Designing a minibinder for bacterial catechol 2,3-dioxygenase

Target sequence: MKKSFIKKIDHLVLTTSDCNRFLDFYEKLGFIIKKEIHRAEMFAGDFKINVHYLGNELQPHALNVQVGSGDLCFEISGDLMEFKEFIEKQGIVVEEGIVCRHGVVGEMYSIYLRDPEGNLLEFSSYDIEKNIHY

Starting binder sequence: NLLQRIMKQIVALIKSMLKNRNTATAAERAANRRTLRRLIRDGAREYEKEKDPKLKKRASRLLLKARATLQYAREQARERARASGGGPADDQ

The two are predicted to dock like this:
């Protein structure tokens, strides 16, 4: 197998027009928030999401910044139904799921929901033993 | 308890279907879908009779995932049929 120079995604950028509402939502999902005057950061596992404020984006930034255009899948550990119940207790609406999908590792169970900007968020678990346990 | 036995069969079948997704023949895939559909039907029937709330909750969660797996398997069968130039796949 040939090595790729690209190892992993280190971080992504999302843009919000309502920073407090946006960050509160992601904190409910389990992200650790670091808010600054001109930006914010949201940490989970071994990656982060940089948050720009619409109209005051740090340079350089995407040429066509638009809120709500994100479509992301996050892998979770453990049982997806437990995660679904965890976020639903905090008032988060699950738009679709449980469904079976195919990710980079193989088949996974997924749920879908929307953040305050309308970005599509998929949460998936490959852990068949935890998901299909009797 | 019949519900528990059905649940064990569902778990084993789903694990096998997902492990062997790329190595199973079309006939084996169709047979697995039929068996899973039957187990879901039988499991749902026994679920309605079950009085133990803990077992009932576990069965409900498993049946949801079993239905998701069956739907996914049916979608994959349709995709394979289109790739071979045939009509819609039989998902019975």

All structures here, and all verdicts on whether a swap strengthens, weakens or preserves binding, are computed rather than measured.

1. With Q4W/R21T/L62E/K65Q in place, the binder is predicted to bind far worse than the starting design, which remains the template (the best design so far). In the template, binder Arg21 and Lys65 form salt bridges with target Glu107 and Asp79, and binder Gln4 lies against target Tyr134. The candidate cannot be placed reliably on the target. Losing both positive charges is a possible cause, though the four swaps cannot be separated.

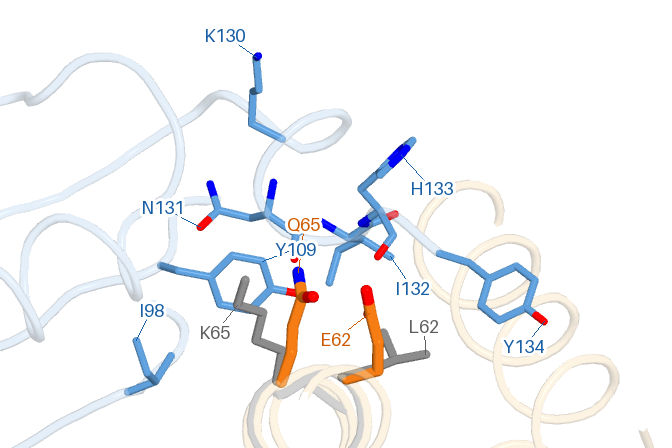
K65Q and L62E overlaid on the template's pose near target Tyr109, Asn131 and Ile132, with old side chains gray, new ones orange and target residues blue. Only one of the repeated predictions is pictured each time, with dashes for its possible hydrogen bonds; only those that persist from model to model count as bonds in the text.

2. If K8I/L18H/K57A/E75F is introduced, predicted binding falls sharply. Binder Leu18 rests against target Glu107 and Ile128, and binder Lys8 against target Tyr134, while the other two positions only graze the target. The more polar histidine may suit the Ile128 surface poorly, but there is no dependable model of the complex to confirm this.

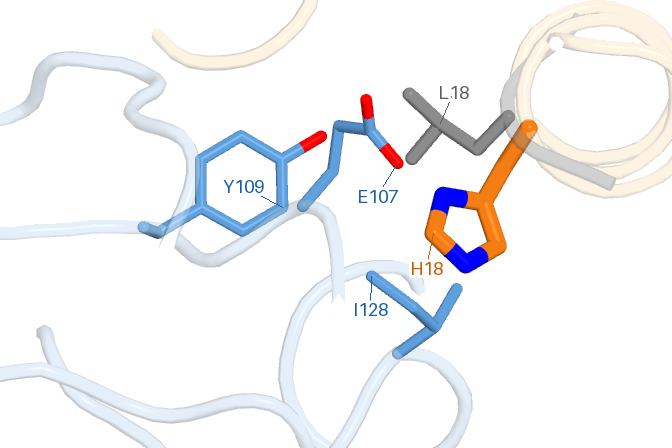
L18H overlaid on the template's pose beside target Glu107, Tyr109 and Ile128.

3. The candidate bearing R61K greatly underperforms the template in the prediction. Arg61, on the binder's third helix, lies against target Met81 and pairs with target Glu85. Lysine keeps the charge, yet no convincing binding arrangement emerges. The contacts do not explain so large a loss.

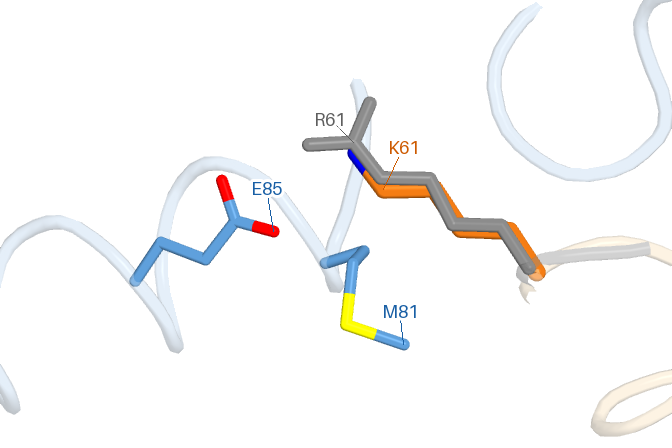
R61K overlaid on the template's pose beside target Met81 and Glu85.

4. With R61Q in place, the binder is expected to bind about as well as the template, which is kept. Binder Gln61 still touches target Met81 but gives up the salt bridge to target Glu85, and binder Lys8 loses contact with target Tyr134. That salt bridge appears dispensable, so its loss would hardly account for the lysine result.

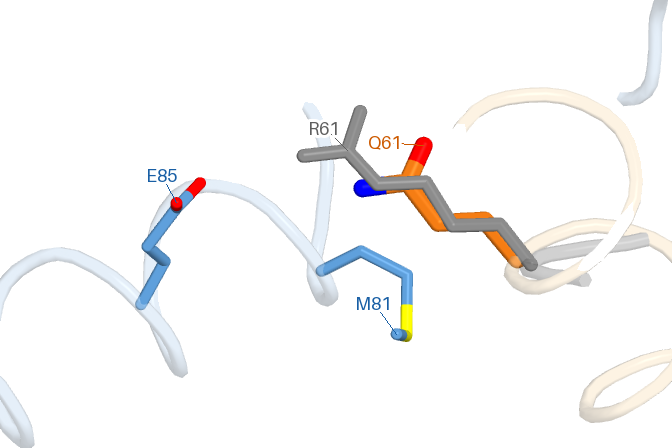
R61Q with target Met81 and Glu85.

5. Making A68G/Y72I sends predicted binding steeply down, and leaves the pose uncertain. In the template, binder Ala68 meets target Ile98 and Val99, while binder Tyr72 covers target Cys100, Arg101 and Glu107, hydrogen bonding to the last. Glycine removes a methyl group and tends to destabilize helices, and isoleucine lacks the broad ring. Either could be responsible.

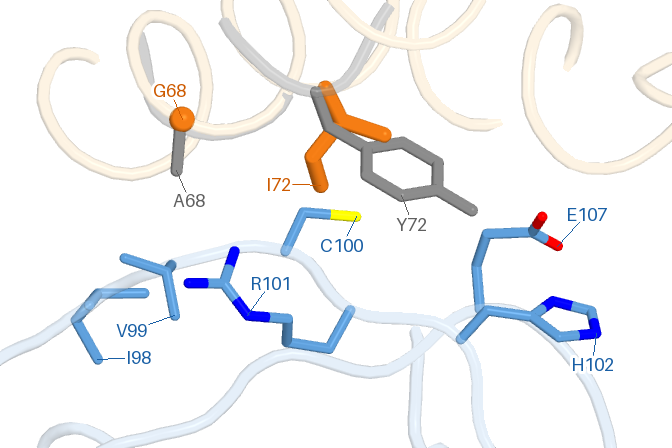
Y72I and A68G overlaid on the template's pose along target Ile98 to His102 and Glu107.

6. The candidate bearing L18F outperforms the template by a wide predicted margin. Phe18, on the binder's first helix, keeps leucine's contacts with target Glu107 and Ile128 and also reaches target Tyr109. Binder Arg58 and Leu62 now meet target Tyr134, and binder Lys65 meets target Ile98, although binder Tyr72 loses its hydrogen bond. The larger nonpolar ring probably fills the space better and helps seat both helices. This candidate becomes the template.

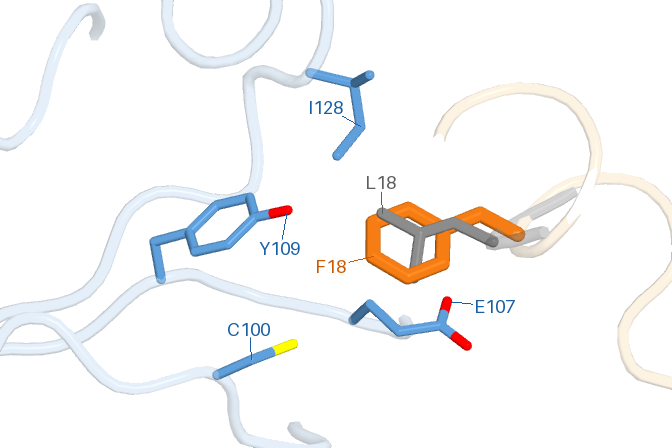
L18F among target Cys100, Glu107, Tyr109 and Ile128.

7. With R58L/Y72E in place, the binder is predicted to bind much more weakly, and its position on the target is unresolved. Leucine cannot make the hydrogen bond from binder Arg58 to the backbone of target Tyr134. Glutamate at binder position 72 removes the ring and would bring negative charge near target Glu107. Both may contribute.

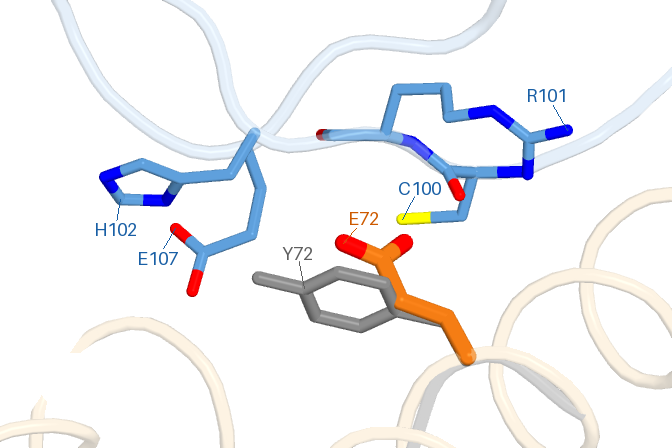
Y72E overlaid on the template's pose near target Cys100, Arg101, His102 and Glu107.

8. If R21Q is introduced, predicted binding stays put, as does the template. In a binder loop, Gln21 replaces arginine's salt bridge to target Glu107 with a hydrogen bond, and binder Tyr72 regains its own bond to that glutamate. A neutral polar partner seems sufficient here.

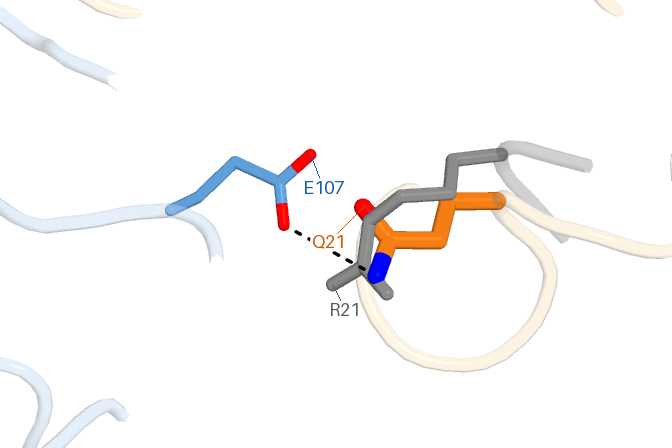
R21Q beside target Glu107.

9. The candidate bearing L3H/K15D/F18Y/K57F falls far short of the template in the prediction and yields no trustworthy pose. Binder Lys15 pairs with target Glu129, which aspartate would tend to repel. Tyrosine at binder position 18 adds a hydroxyl to a ring nestled against target Tyr109 and Ile128. These are likelier causes than the two peripheral swaps, but neither is isolated.

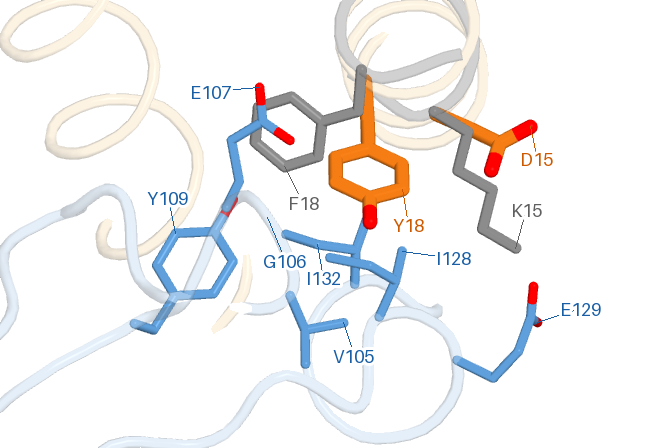
F18Y and K15D overlaid on the template's pose near target Glu107, Tyr109, Ile128 and Glu129.

10. With R21K in place, the binder is expected to bind much as before, so the template stands. Binder Lys21 preserves both the packing and the salt bridge with target Glu107, and binder Tyr72 again hydrogen bonds to it. Together with the glutamine result, this suggests that several long polar side chains serve equally well.

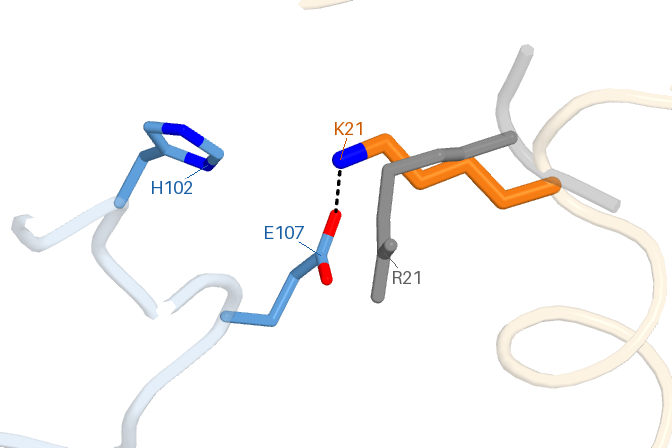
R21K with target His102 and Glu107.

11. Making K65Y/T69W lowers predicted binding. Binder Tyr65 gains contact with target Met81 but forfeits lysine's salt bridge to target Asp79. Binder Trp69 trades threonine's hydrogen bond to target Tyr109 for packing against target Cys100, Glu107, Tyr109 and Ile128. Meanwhile binder Phe18 loses touch with Tyr109, suggesting that tryptophan crowds a space already well filled.

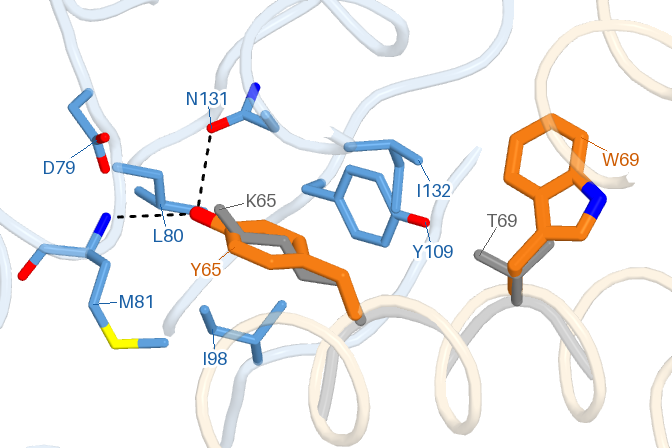
K65Y and T69W with target Asp79, Met81, Ile98, Tyr109 and Asn131.

12. The candidate bearing V11I/F18H/R58I/A59F underperforms the template in the prediction. Binder His18 touches the same target residues as phenylalanine, but with a smaller, more polar ring. Binder Ile58 moves from target Tyr134 to Ile132 and lacks arginine's backbone hydrogen bond. Binder Ile11 trades target His133 for Glu129, and binder Phe59 finds no lasting partner. The loss may be shared among these changes.

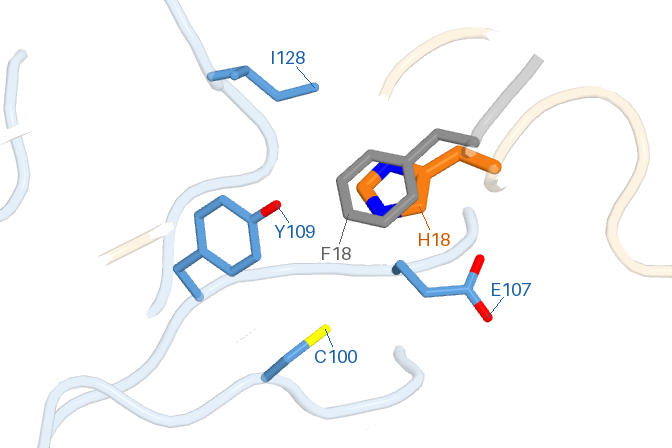
F18H among target Cys100, Glu107, Tyr109 and Ile128.

13. With M7R/K8Q in place, the binder is predicted to bind better, and it becomes the template. Binder Met7 lay against target Tyr134, whereas Arg7 forms a salt bridge with target Glu129. The pose shifts, bringing binder Ile14 to target Ile128 and binder Phe18 to target Cys100. Binder position 8 makes no consistent contact before or after, so arginine is the likelier contributor, though it is not tested alone.

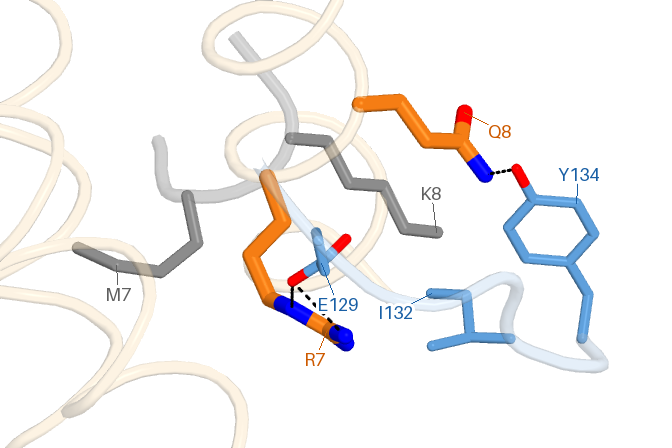
M7R and K8Q near target Glu129, Ile132 and Tyr134.

14. If Q8H/R58Y/R61V/K65R is introduced, predicted binding drops a long way. In the shifted template, binder Arg61 pairs with target Asp79, Glu82 and Glu85; valine retains only the contact with target Met81. Binder Arg65 reproduces most of lysine's interactions, binder Tyr58 moves from target Ile132 to Asn131, and binder Arg7 loses its salt bridge. Weaker charge pairing may matter in this pose, although glutamine was tolerated at binder position 61 earlier.

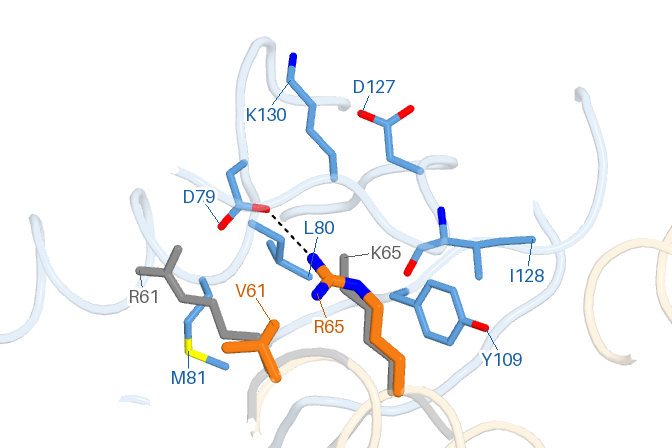
K65R and R61V with target Asp79, Met81, Tyr109 and Ile128.

15. The candidate bearing K65D trails far behind the template in the prediction, with no reliable pose. Binder Lys65 pairs with target Asp79, lies against target Tyr109 and Ile128, and hydrogen bonds to the backbone of target Asp127 and Ile128. Aspartate is probably too short for this packing, and its charge opposes the nearby acids.

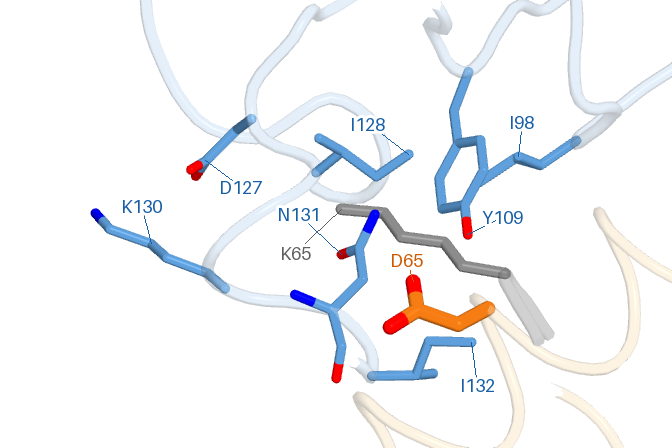
K65D near target Tyr109, Asp127, Ile128 and Asn131.

16. With K57R/R58N/R61Y/Y72F in place, the binder is expected to bind worse. Binder Arg57 gains a salt bridge to target Glu85 but approaches the like-charged target Lys130. Binder Tyr61 exchanges arginine's salt bridges for packing and a hydrogen bond with Glu85, and binder Asn58 loses target Ile132. Binder Phe72 keeps the ring contacts without the hydrogen bond to target Glu107. No single swap can be blamed.

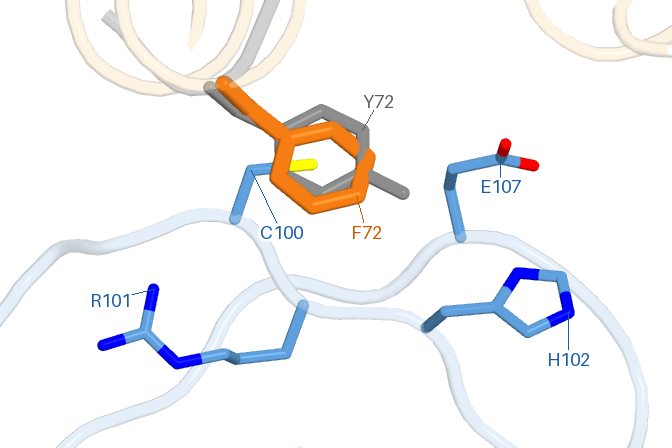
Y72F against target Cys100, Arg101, His102 and Glu107.

17. Making R61K/K65F leaves predicted binding about level, and the template is retained. Binder Phe65 abandons lysine's polar bonds and settles among target Met81, Ile98, Tyr109, Asn131 and Ile132. Binder Lys61 keeps a salt bridge to target Asp79 and hydrogen bonds to the backbone of target Asn131. New nonpolar packing may offset the lost charge pairs, and lysine at binder position 61 is tolerated in this setting.

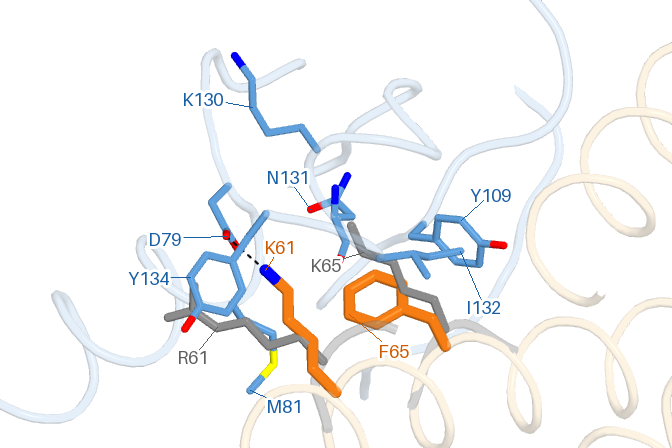
K65F and R61K with target Asp79, Met81, Tyr109, Asn131 and Ile132.

18. The candidate bearing V11K/K15L/L64I/K65F outperforms the template in the prediction and replaces it. The pose shifts again. Binder Lys11 leaves valine's partner, target Glu129, and hydrogen bonds to the backbone of target His133 and Tyr134. Binder Leu15 moves from target Ile128 to Glu129 and Ile132, and binder Ile64 adds target Ile98 to its contact with Met81. Binder Phe65 occupies the same largely nonpolar patch as in the previous candidate and also reaches Tyr134. Binder Arg7 trades its salt bridge for a bond to that tyrosine's backbone. The swaps seem to enclose the target's C-terminal segment together, and the gain belongs to the set.

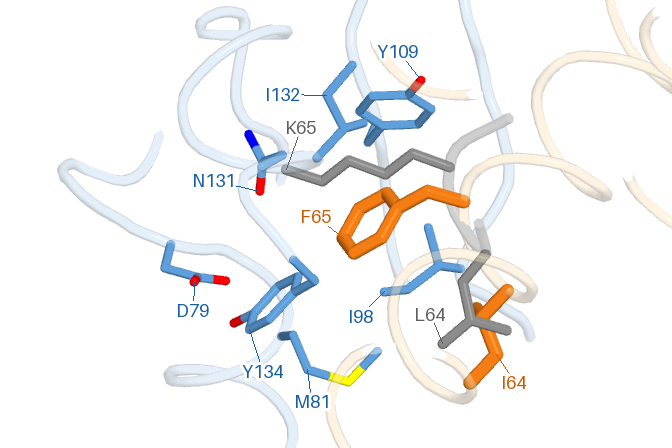
K65F and L64I with target Met81, Ile98, Tyr109, Ile132 and Tyr134.

19. With R58K/R61K in place, the binder is predicted to bind about the same, so the template is kept. Both binder lysines touch target Tyr134, as the arginines did, and binder Lys61 preserves the contact with target Met81 and the salt bridge to Glu85. Either long, positive side chain appears adequate in this pose.

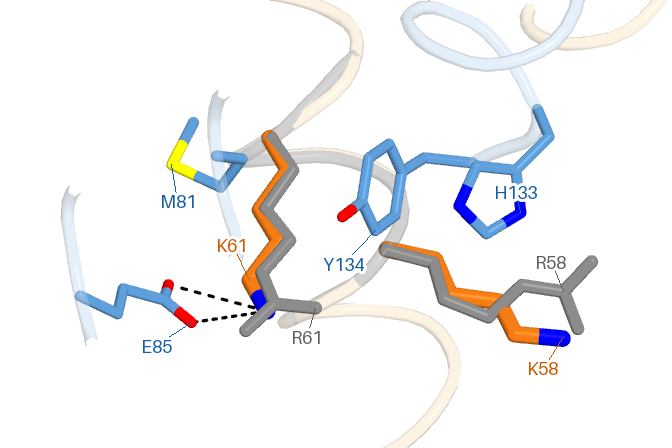
R61K and R58K with target Met81, Glu85, His133 and Tyr134.

The best design overall is candidate 18, which carries M7R/K8Q/V11K/K15L/L18F/L64I/K65F. Its interface is modelled with confidence, and it is predicted to bind far better than the starting design.

Final binder sequence: NLLQRIRQQIKALILSMFKNRNTATAAERAANRRTLRRLIRDGAREYEKEKDPKLKKRASRLLIFARATLQYAREQARERARASGGGPADDQ

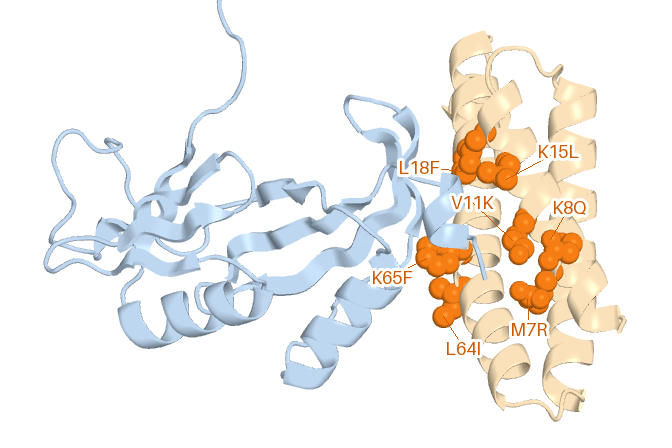
The whole final complex, with the target pale blue, the binder pale orange and side chains that differ from the start as orange spheres.

For this target, the predictions favor nonpolar packing from the binder's first and third helices, bordered by long polar side chains. Phenylalanine at binder position 18, against target Cys100, Glu107 and Ile128, has the clearest individual support. In the final pose, binder Ile64, Phe65 and Ala68 cover the surface around target Met81, Ile98 and Val99, while binder Ile14, Leu15 and Leu62 surround target Ile132. Binder Thr69 hydrogen bonds to target Tyr109, and binder Tyr72 spans target Cys100, Arg101 and Glu107.

At the margins, the models favor long hydrogen bond donors at binder positions 7 and 11, directed at the target's C-terminal backbone. Binder position 21 accepts arginine, lysine or glutamine. Positions 58 and 61 accept arginine or lysine in the final design, although lysine at 61 fares badly in the starting one.

The firmest predicted warning is against aspartate at binder position 65. Evidence from combined swaps also argues, less certainly, against acids at binder positions 15 and 72, polar rings at 18, glycine at 68, tryptophan at 69 and removing the ring at 72.